Interviewer: The target is carbohydrate-binding protein AWN from Sus scrofa.

Target sequence: AWNRRSRSCGGVLRDPPGKIFNSDGPQKDCVWTIKVKPHFHVVLAIPPLNLSCGKEYVELLDGPPGSEIIGKICGGISLVFRSSSNIATIKYLRTSGQRASPFHIYYYADPEGPLQFPYFDRQTIIATEKNIP

Starting minibinder: MKTIRRRLFLVDGEERLAELAKSPSPPISEIIFGEEPGIVDIDIDVPDDVSEDEAYDLALDAAIEFLEENGFEVEVINN

Predicted complex (target, then binder):
């Protein structure tokens, strides 16, 4: 049973793996804070975004809200980020009047311990069971 | 043949994949569910006579084909 409620604008998410999904709605800013068990790290897997640069963007923070901003994204290539602690934050911001572009970001917990460097040098494979129409 | 392990992050469909894991078909040799929800390792048999990089690519292709044939949508995100 996965937590599908990450479709809300923001919130605290504690049940990896999961997906946040941004959609148009009344709030201009959304803040998702992902918290995993101690001694685990948050991994964010971000497909190429197609936001309206200058009008909307995503900020990635290494920790809770108020932590160091490690990236500011409106488009470009994919990105995989592993937090230094058990907390990472995703902020979505847009200007007044800008329709929110849909996007998704995957998150999961990575156990603490020796990293297998070749594994992280390759690709992240994400699988989702298809919904039957 | 040598075995390449690829880690899969399963967002949904754990029950279906567990059922498939009972009798994996070549080139899939094993499907291993991790302690944390959504972490799955897939073991894929690939030819011995290819480079390590080629082996990883062949294993990726096989994993994608297996998953898509069995009702999963797959997204690959480059690191």
């Amino acid at each position: 049973a996965w937590n599908r409620r990450s479709r809300s604008c923001g919130g605290v998410l504690r049940d990896p793996p999961g997906k946040i999904f941004n959609s148009d709605g009344p709030q201009k800013d959304c803040v998702w804070t992902i918290k995993v068990k101690p001694h685990f790290h948050v991994v964010l897997a971000i497909p190429p975004l197609n936001l309206s640069c200058g009008k909307e963007y995503v900020e990635l923070l290494d920790g809770p809200p108020g932590s160091e901003i490690i990236g500011k994204i409106c488009g470009g290539i994919s990105l995989v980020f592993r937090s230094s602690s058990n907390i990472a934050t995703i902020k979505y911001l847009r200007t007044s009047g800008q329709r929110a572009s849909p996007f998704h970001i995957y998150y999961y917990a990575d156990p603490e311990g020796p990293l297998q460097f070749p594994y992280f040098d390759r690709q992240t494979i994400i699988a989702t069971e298809k919904n039957i129409p | 043949m040598k075995t390449i392990r690829r880690r899969l992050f399963l967002v949904d469909g754990e029950e279906r994949l567990a059922e498939l894991a009972k009798s994996p078909s070549p080139p899939i040799s094993e499907i291993i569910f991790g302690e944390e929800p959504g972490i799955v390792d897939i073991d894929i048999d690939v030819p011995d006579d290819v480079s390590e990089d080629e082996a990883y690519d062949l294993a990726l292709d096989a994993a994608i084909e297996f998953l898509e044939e069995n009702g999963f949508e797959v997204e690959v995100i480059n690191n």

Designer: Every structure and binding effect here is a computed prediction, presumably a reasonable guess, but not a measurement.

Interviewer: Binder Phe72, in strand 4, rests against target Thr128 and Glu129. Is binding worse or better with Phe72 to Tyr?

Designer: Probably worse, by prediction, so Phe stays. Tyr keeps both contacts and adds target Ala127, but binder Asp53 and Tyr56 lose target Arg122. The local contacts don't explain a drop.

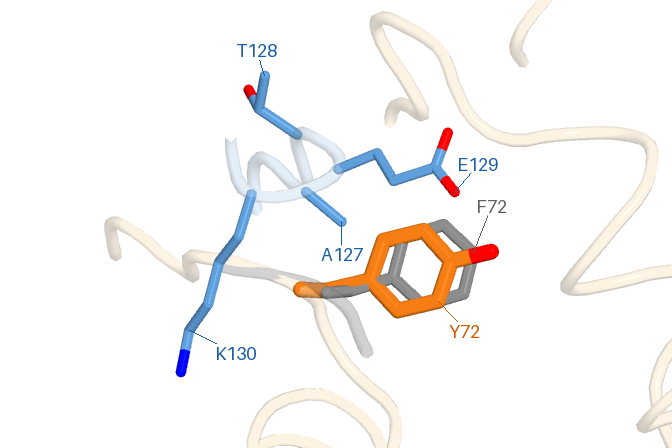
Phe72 to Tyr, with the old side chain gray, the new one orange, and target Ala127, Thr128, Glu129 and Lys130 blue. The close-ups each come from a single predicted structure, whose polar contacts are dashed; the text counts only contacts that most of the models share.

Interviewer: Binder Leu8, in strand 1, touches target Ile125. Can I order Leu8 to Val without worrying about losing binding?

Designer: Yes, binding is predicted to improve, and this variant becomes the current lead. Val keeps that contact, and binder Leu67 gains target Ala127. Beta-branched valine favors strands, so it may steady this one.

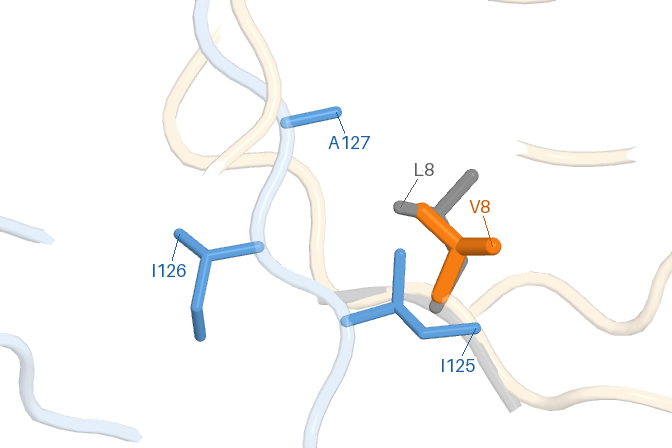
Leu8 to Val beside target Ile125, Ile126 and Ala127.

Interviewer: In strand 4, binder Glu73 makes a backbone hydrogen bond with target Thr128 and touches target Lys130. Is Glu73 to Asp expected to increase affinity?

Designer: No; little change is expected, so Glu stays. Asp keeps both interactions, plausibly because backbone pairing doesn't need the longer side chain.

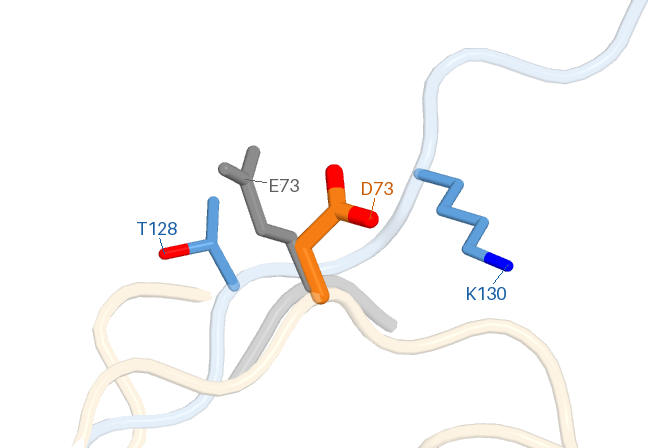
Glu73 to Asp with target Thr128 and Lys130.

Interviewer: Binder Arg5, in strand 1, has no consistent target contact. Is binding worse or better with Arg5 to Tyr?

Designer: Far worse, the prediction says, so Arg stays. The binder can no longer be placed reliably on the target. Contacts don't explain this; perhaps Arg supports the binder's own fold.

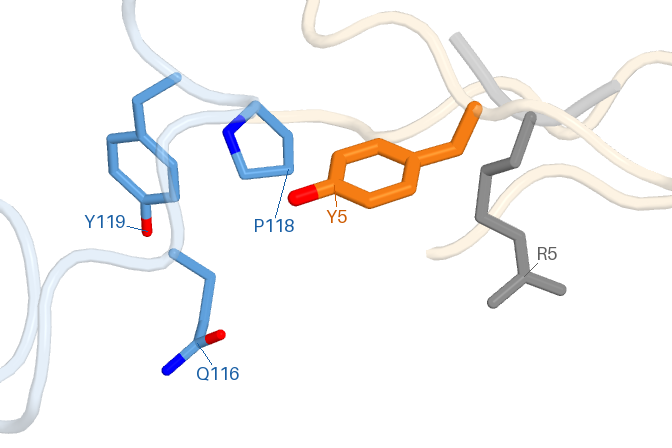
Arg5 to Tyr near target Gln116, Pro118 and Tyr119.

Interviewer: Binder Leu10, also in strand 1, leans on target Ala127. Can I order Leu10 to Ile without losing binding?

Designer: Yes, predicted binding holds steady, though the current lead keeps Leu. Ile only grazes target Pro17 and Ala127, suggesting that close packing here matters little.

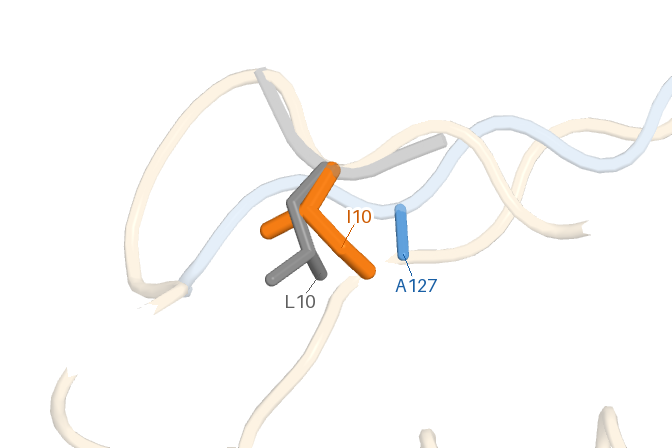
Leu10 to Ile beside target Ala127.

Interviewer: Back to binder Glu73, against target Thr128 and Lys130. Is Glu73 to Asn expected to increase affinity?

Designer: No; it is expected to stay about level, and Glu remains. Neutral Asn keeps the backbone bond and the lysine contact, so the negative charge seems dispensable.

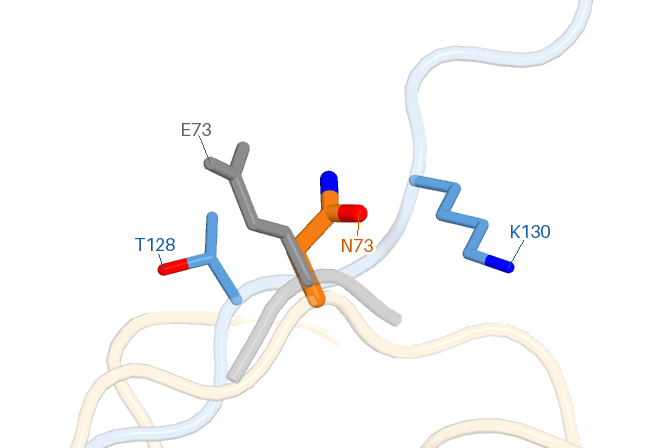
Glu73 to Asn with target Thr128 and Lys130.

Interviewer: Binder Val11, in a loop, touches target Gly18, Tyr106 and Thr128, and pairs backbones with target Ala127. Is binding worse or better with Val11 to Leu?

Designer: Better, by prediction, so Leu11 joins Val8 in the current lead. It keeps the backbone bond and target Gly18 and Tyr106, while trading target Thr128 for Pro17 and Ile126. The longer side chain probably reaches further across this largely nonpolar patch.

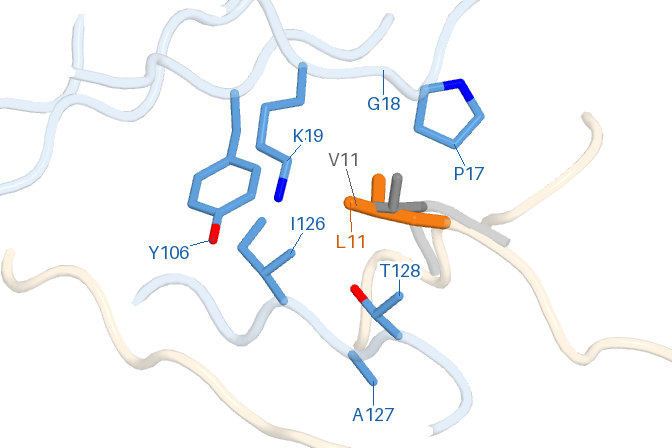
Val11 to Leu among target Pro17, Gly18, Tyr106, Ile126 and Thr128.

Interviewer: Binder Ile39, in strand 3, touches target Pro111. In strand 4, binder Glu73 meets target Thr128 and Lys130, and binder Asn78 bonds through its backbone to target Ser78. Can I safely order Ile39 to Leu, Glu73 to Asn and Asn78 to Asp together?

Designer: No, predicted binding probably drops, so none is kept. All three positions retain their contacts, leaving the cause unclear. Asn73 is tolerated alone, which casts suspicion on the other mutations or the combination.

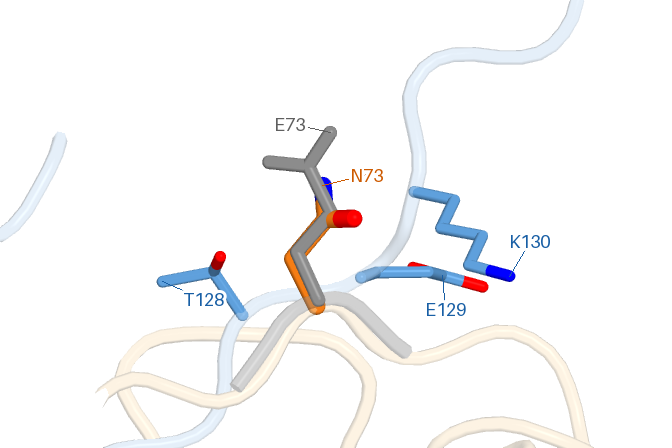
Glu73 to Asn with target Thr128, Glu129 and Lys130.

Interviewer: Binder Leu10 still lies against target Ala127. Is Leu10 to Tyr expected to increase affinity?

Designer: No; no real change is expected, and the current lead stands. Tyr just brushes target Pro17, Tyr108 and Ala127. As with Ile, the side chain seems to sit at the interface's margin.

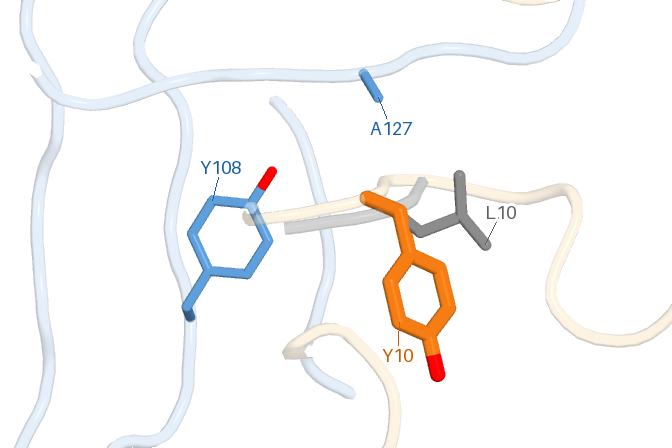
Leu10 to Tyr near target Tyr108 and Ala127.

Interviewer: Binder Gly13, in a loop, hardly reaches target Glu129. Is binding worse or better with Gly13 to Ser?

Designer: Neither; predicted binding is about the same, so Gly stays. Ser makes only glancing contact with target Trp2 and Glu129, probably too little to matter.

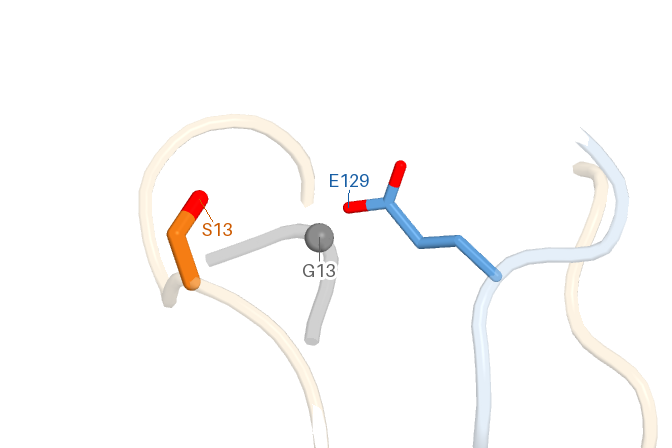
Gly13 to Ser near target Glu129.

Interviewer: Binder Arg16, in helix 1, forms a salt bridge with target Glu129. Can I order Arg16 to Val without worrying about losing binding?

Designer: Yes, binding is expected to hold, though the current lead keeps Arg. Val loses the bridge and only skims that glutamate. The bridge may be worth little, as is common when water competes for the charges.

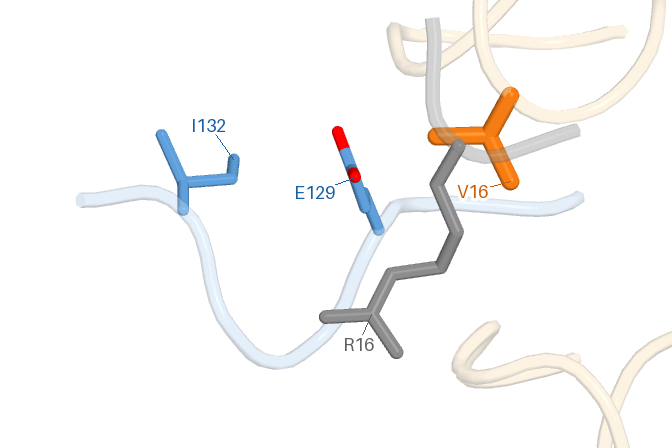
Arg16 to Val with target Glu129 and Ile132.

Interviewer: Binder Val8 and Leu10 touch target Ile125 and Ala127 respectively, and binder Tyr56, in helix 2, touches target Arg122. Are Val8 to Leu, Leu10 to Gly and Tyr56 to Phe together expected to increase affinity?

Designer: No; a decrease is expected, and the variant is dropped. Leu8 keeps target Ile125, Gly10 scarcely meets the target, and Phe56 shifts to target Phe120 and Asp121. Undoing the favorable valine and adding flexible glycine may loosen strand 1, but this variant can't separate the causes.

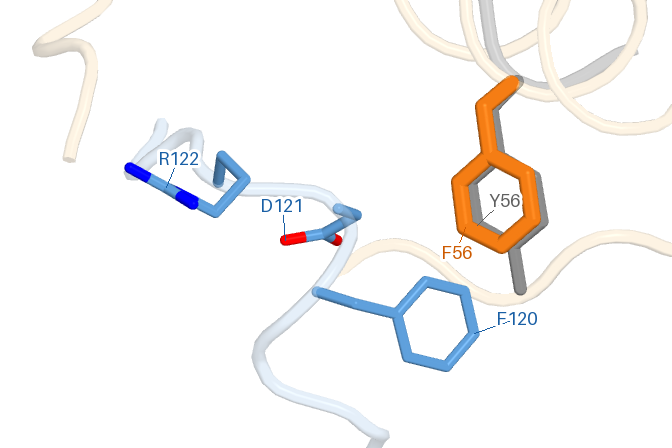
Tyr56 to Phe with target Phe120, Asp121 and Arg122.

Interviewer: Binder Leu10 touches target Ala127. Binder Glu36, in a loop, forms a salt bridge with target Lys37 and touches target Phe40. Binder Leu60, in helix 2, meets target Gln123 and Ile125. Is binding worse or better with Leu10 to Tyr, Glu36 to His and Leu60 to Phe?

Designer: Better, by prediction, and all three enter the current lead. His36 gives up the bridge and nestles against target Pro16, Phe40 and Ala109. Phe60 keeps leucine's partners, while Tyr10 makes only faint contact. The rings at 36 and 60 may cover these surfaces better. Tyr10 alone changes little, but neither other mutation is isolated, so the credit belongs to the set.

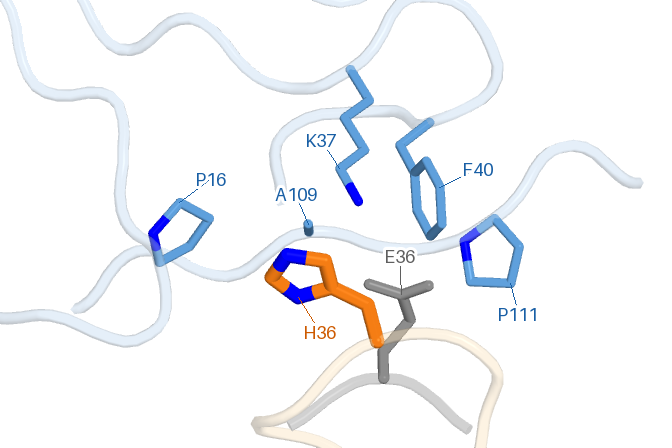
Glu36 to His among target Pro16, Lys37, Phe40 and Ala109.

Interviewer: Binder Arg6, in strand 1, hydrogen-bonds to the backbone of target Gln123. Binder Tyr10 brushes target Pro17, Tyr108 and Ala127, and binder Leu11 covers target Pro17, Gly18, Lys19 and Tyr106. Can I order Arg6 to Leu, Tyr10 to Ala and Leu11 to Ala without losing binding?

Designer: No, predicted binding falls sharply, so the current lead stands. No dependable bound arrangement emerges, leaving no new contacts to read. Losing Leu11's reach and Arg6's hydrogen bond could both matter, but no single mutation can be blamed.

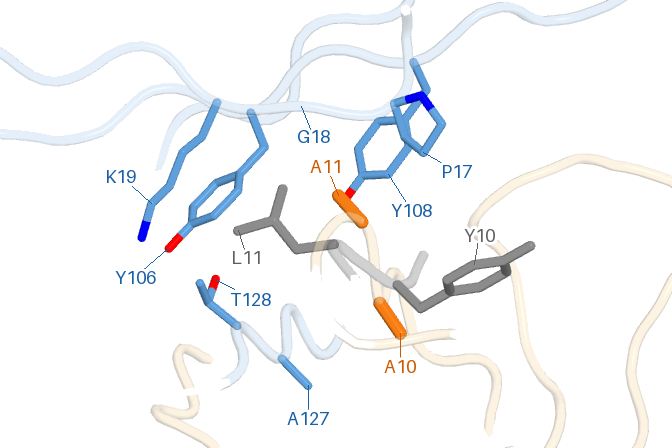
Leu11 to Ala and Tyr10 to Ala near target Pro17, Gly18, Lys19, Tyr106, Tyr108 and Ala127.

Interviewer: Binder Glu68, in helix 2, lightly touches target Lys130. Is Glu68 to Lys expected to increase affinity?

Designer: No; essentially no change is expected, so Glu stays. The new lysine has the same marginal contact, presumably too loose for the charge reversal to count.

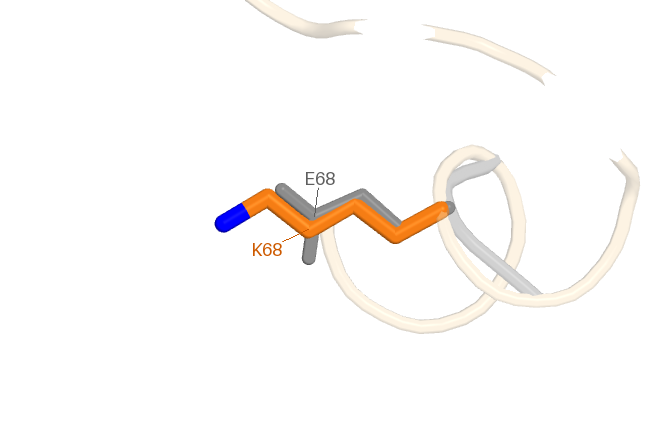
Glu68 to Lys, with no target residue near enough to be drawn.

Interviewer: Which design comes out best overall?

Designer: The one carrying Leu8 to Val, Leu10 to Tyr, Val11 to Leu, Glu36 to His and Leu60 to Phe. It is predicted to bind far better than the start, with moderate confidence in the modelled interface.

Final sequence: MKTIRRRVFYLDGEERLAELAKSPSPPISEIIFGEHPGIVDIDIDVPDDVSEDEAYDLAFDAAIEFLEENGFEVEVINN

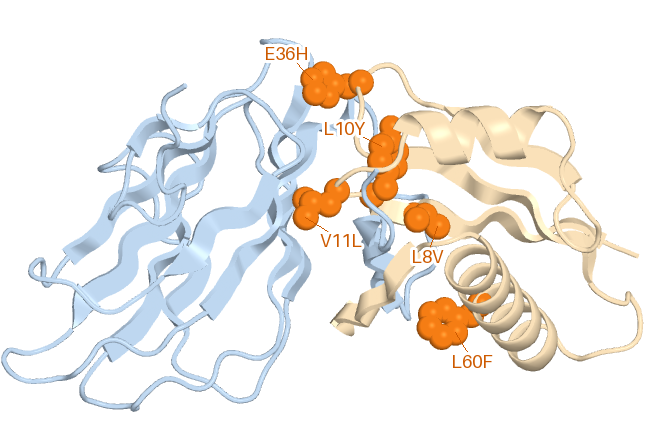
The final complex, with the target pale blue, the binder pale orange and the mutated side chains as orange spheres.

Interviewer: What does this target want from a binder?

Designer: The predictions favor backbone pairing along both sides of the target segment from Arg122 to Lys130. Binder Phe9 and Leu11 bond to one side, and binder Gly71, Glu73, Glu75, Ile77 and Asn79 to the other. Nonpolar binder Phe9 and Ile77 also make broad contacts, though no variant tests them.

Around that framework, they favor beta-branched Val at binder position 8 against target Ile125, and the longer Leu at 11 against target Pro17 and Tyr106. Binder His36, by target Phe40, and Phe60, by target Ile125, are favored as a set with Tyr10. The single mutations at binder positions 10, 13, 16, 68 and 73 change predicted binding little, even when they alter charge.

The predictions argue most against Tyr at binder position 5, and against trimming 10 and 11 to Ala while replacing Arg6 with Leu. They also disfavor binder Leu8, Gly10 and Phe56 together and, less certainly, Tyr72 or the combination of Leu39, Asn73 and Asp78.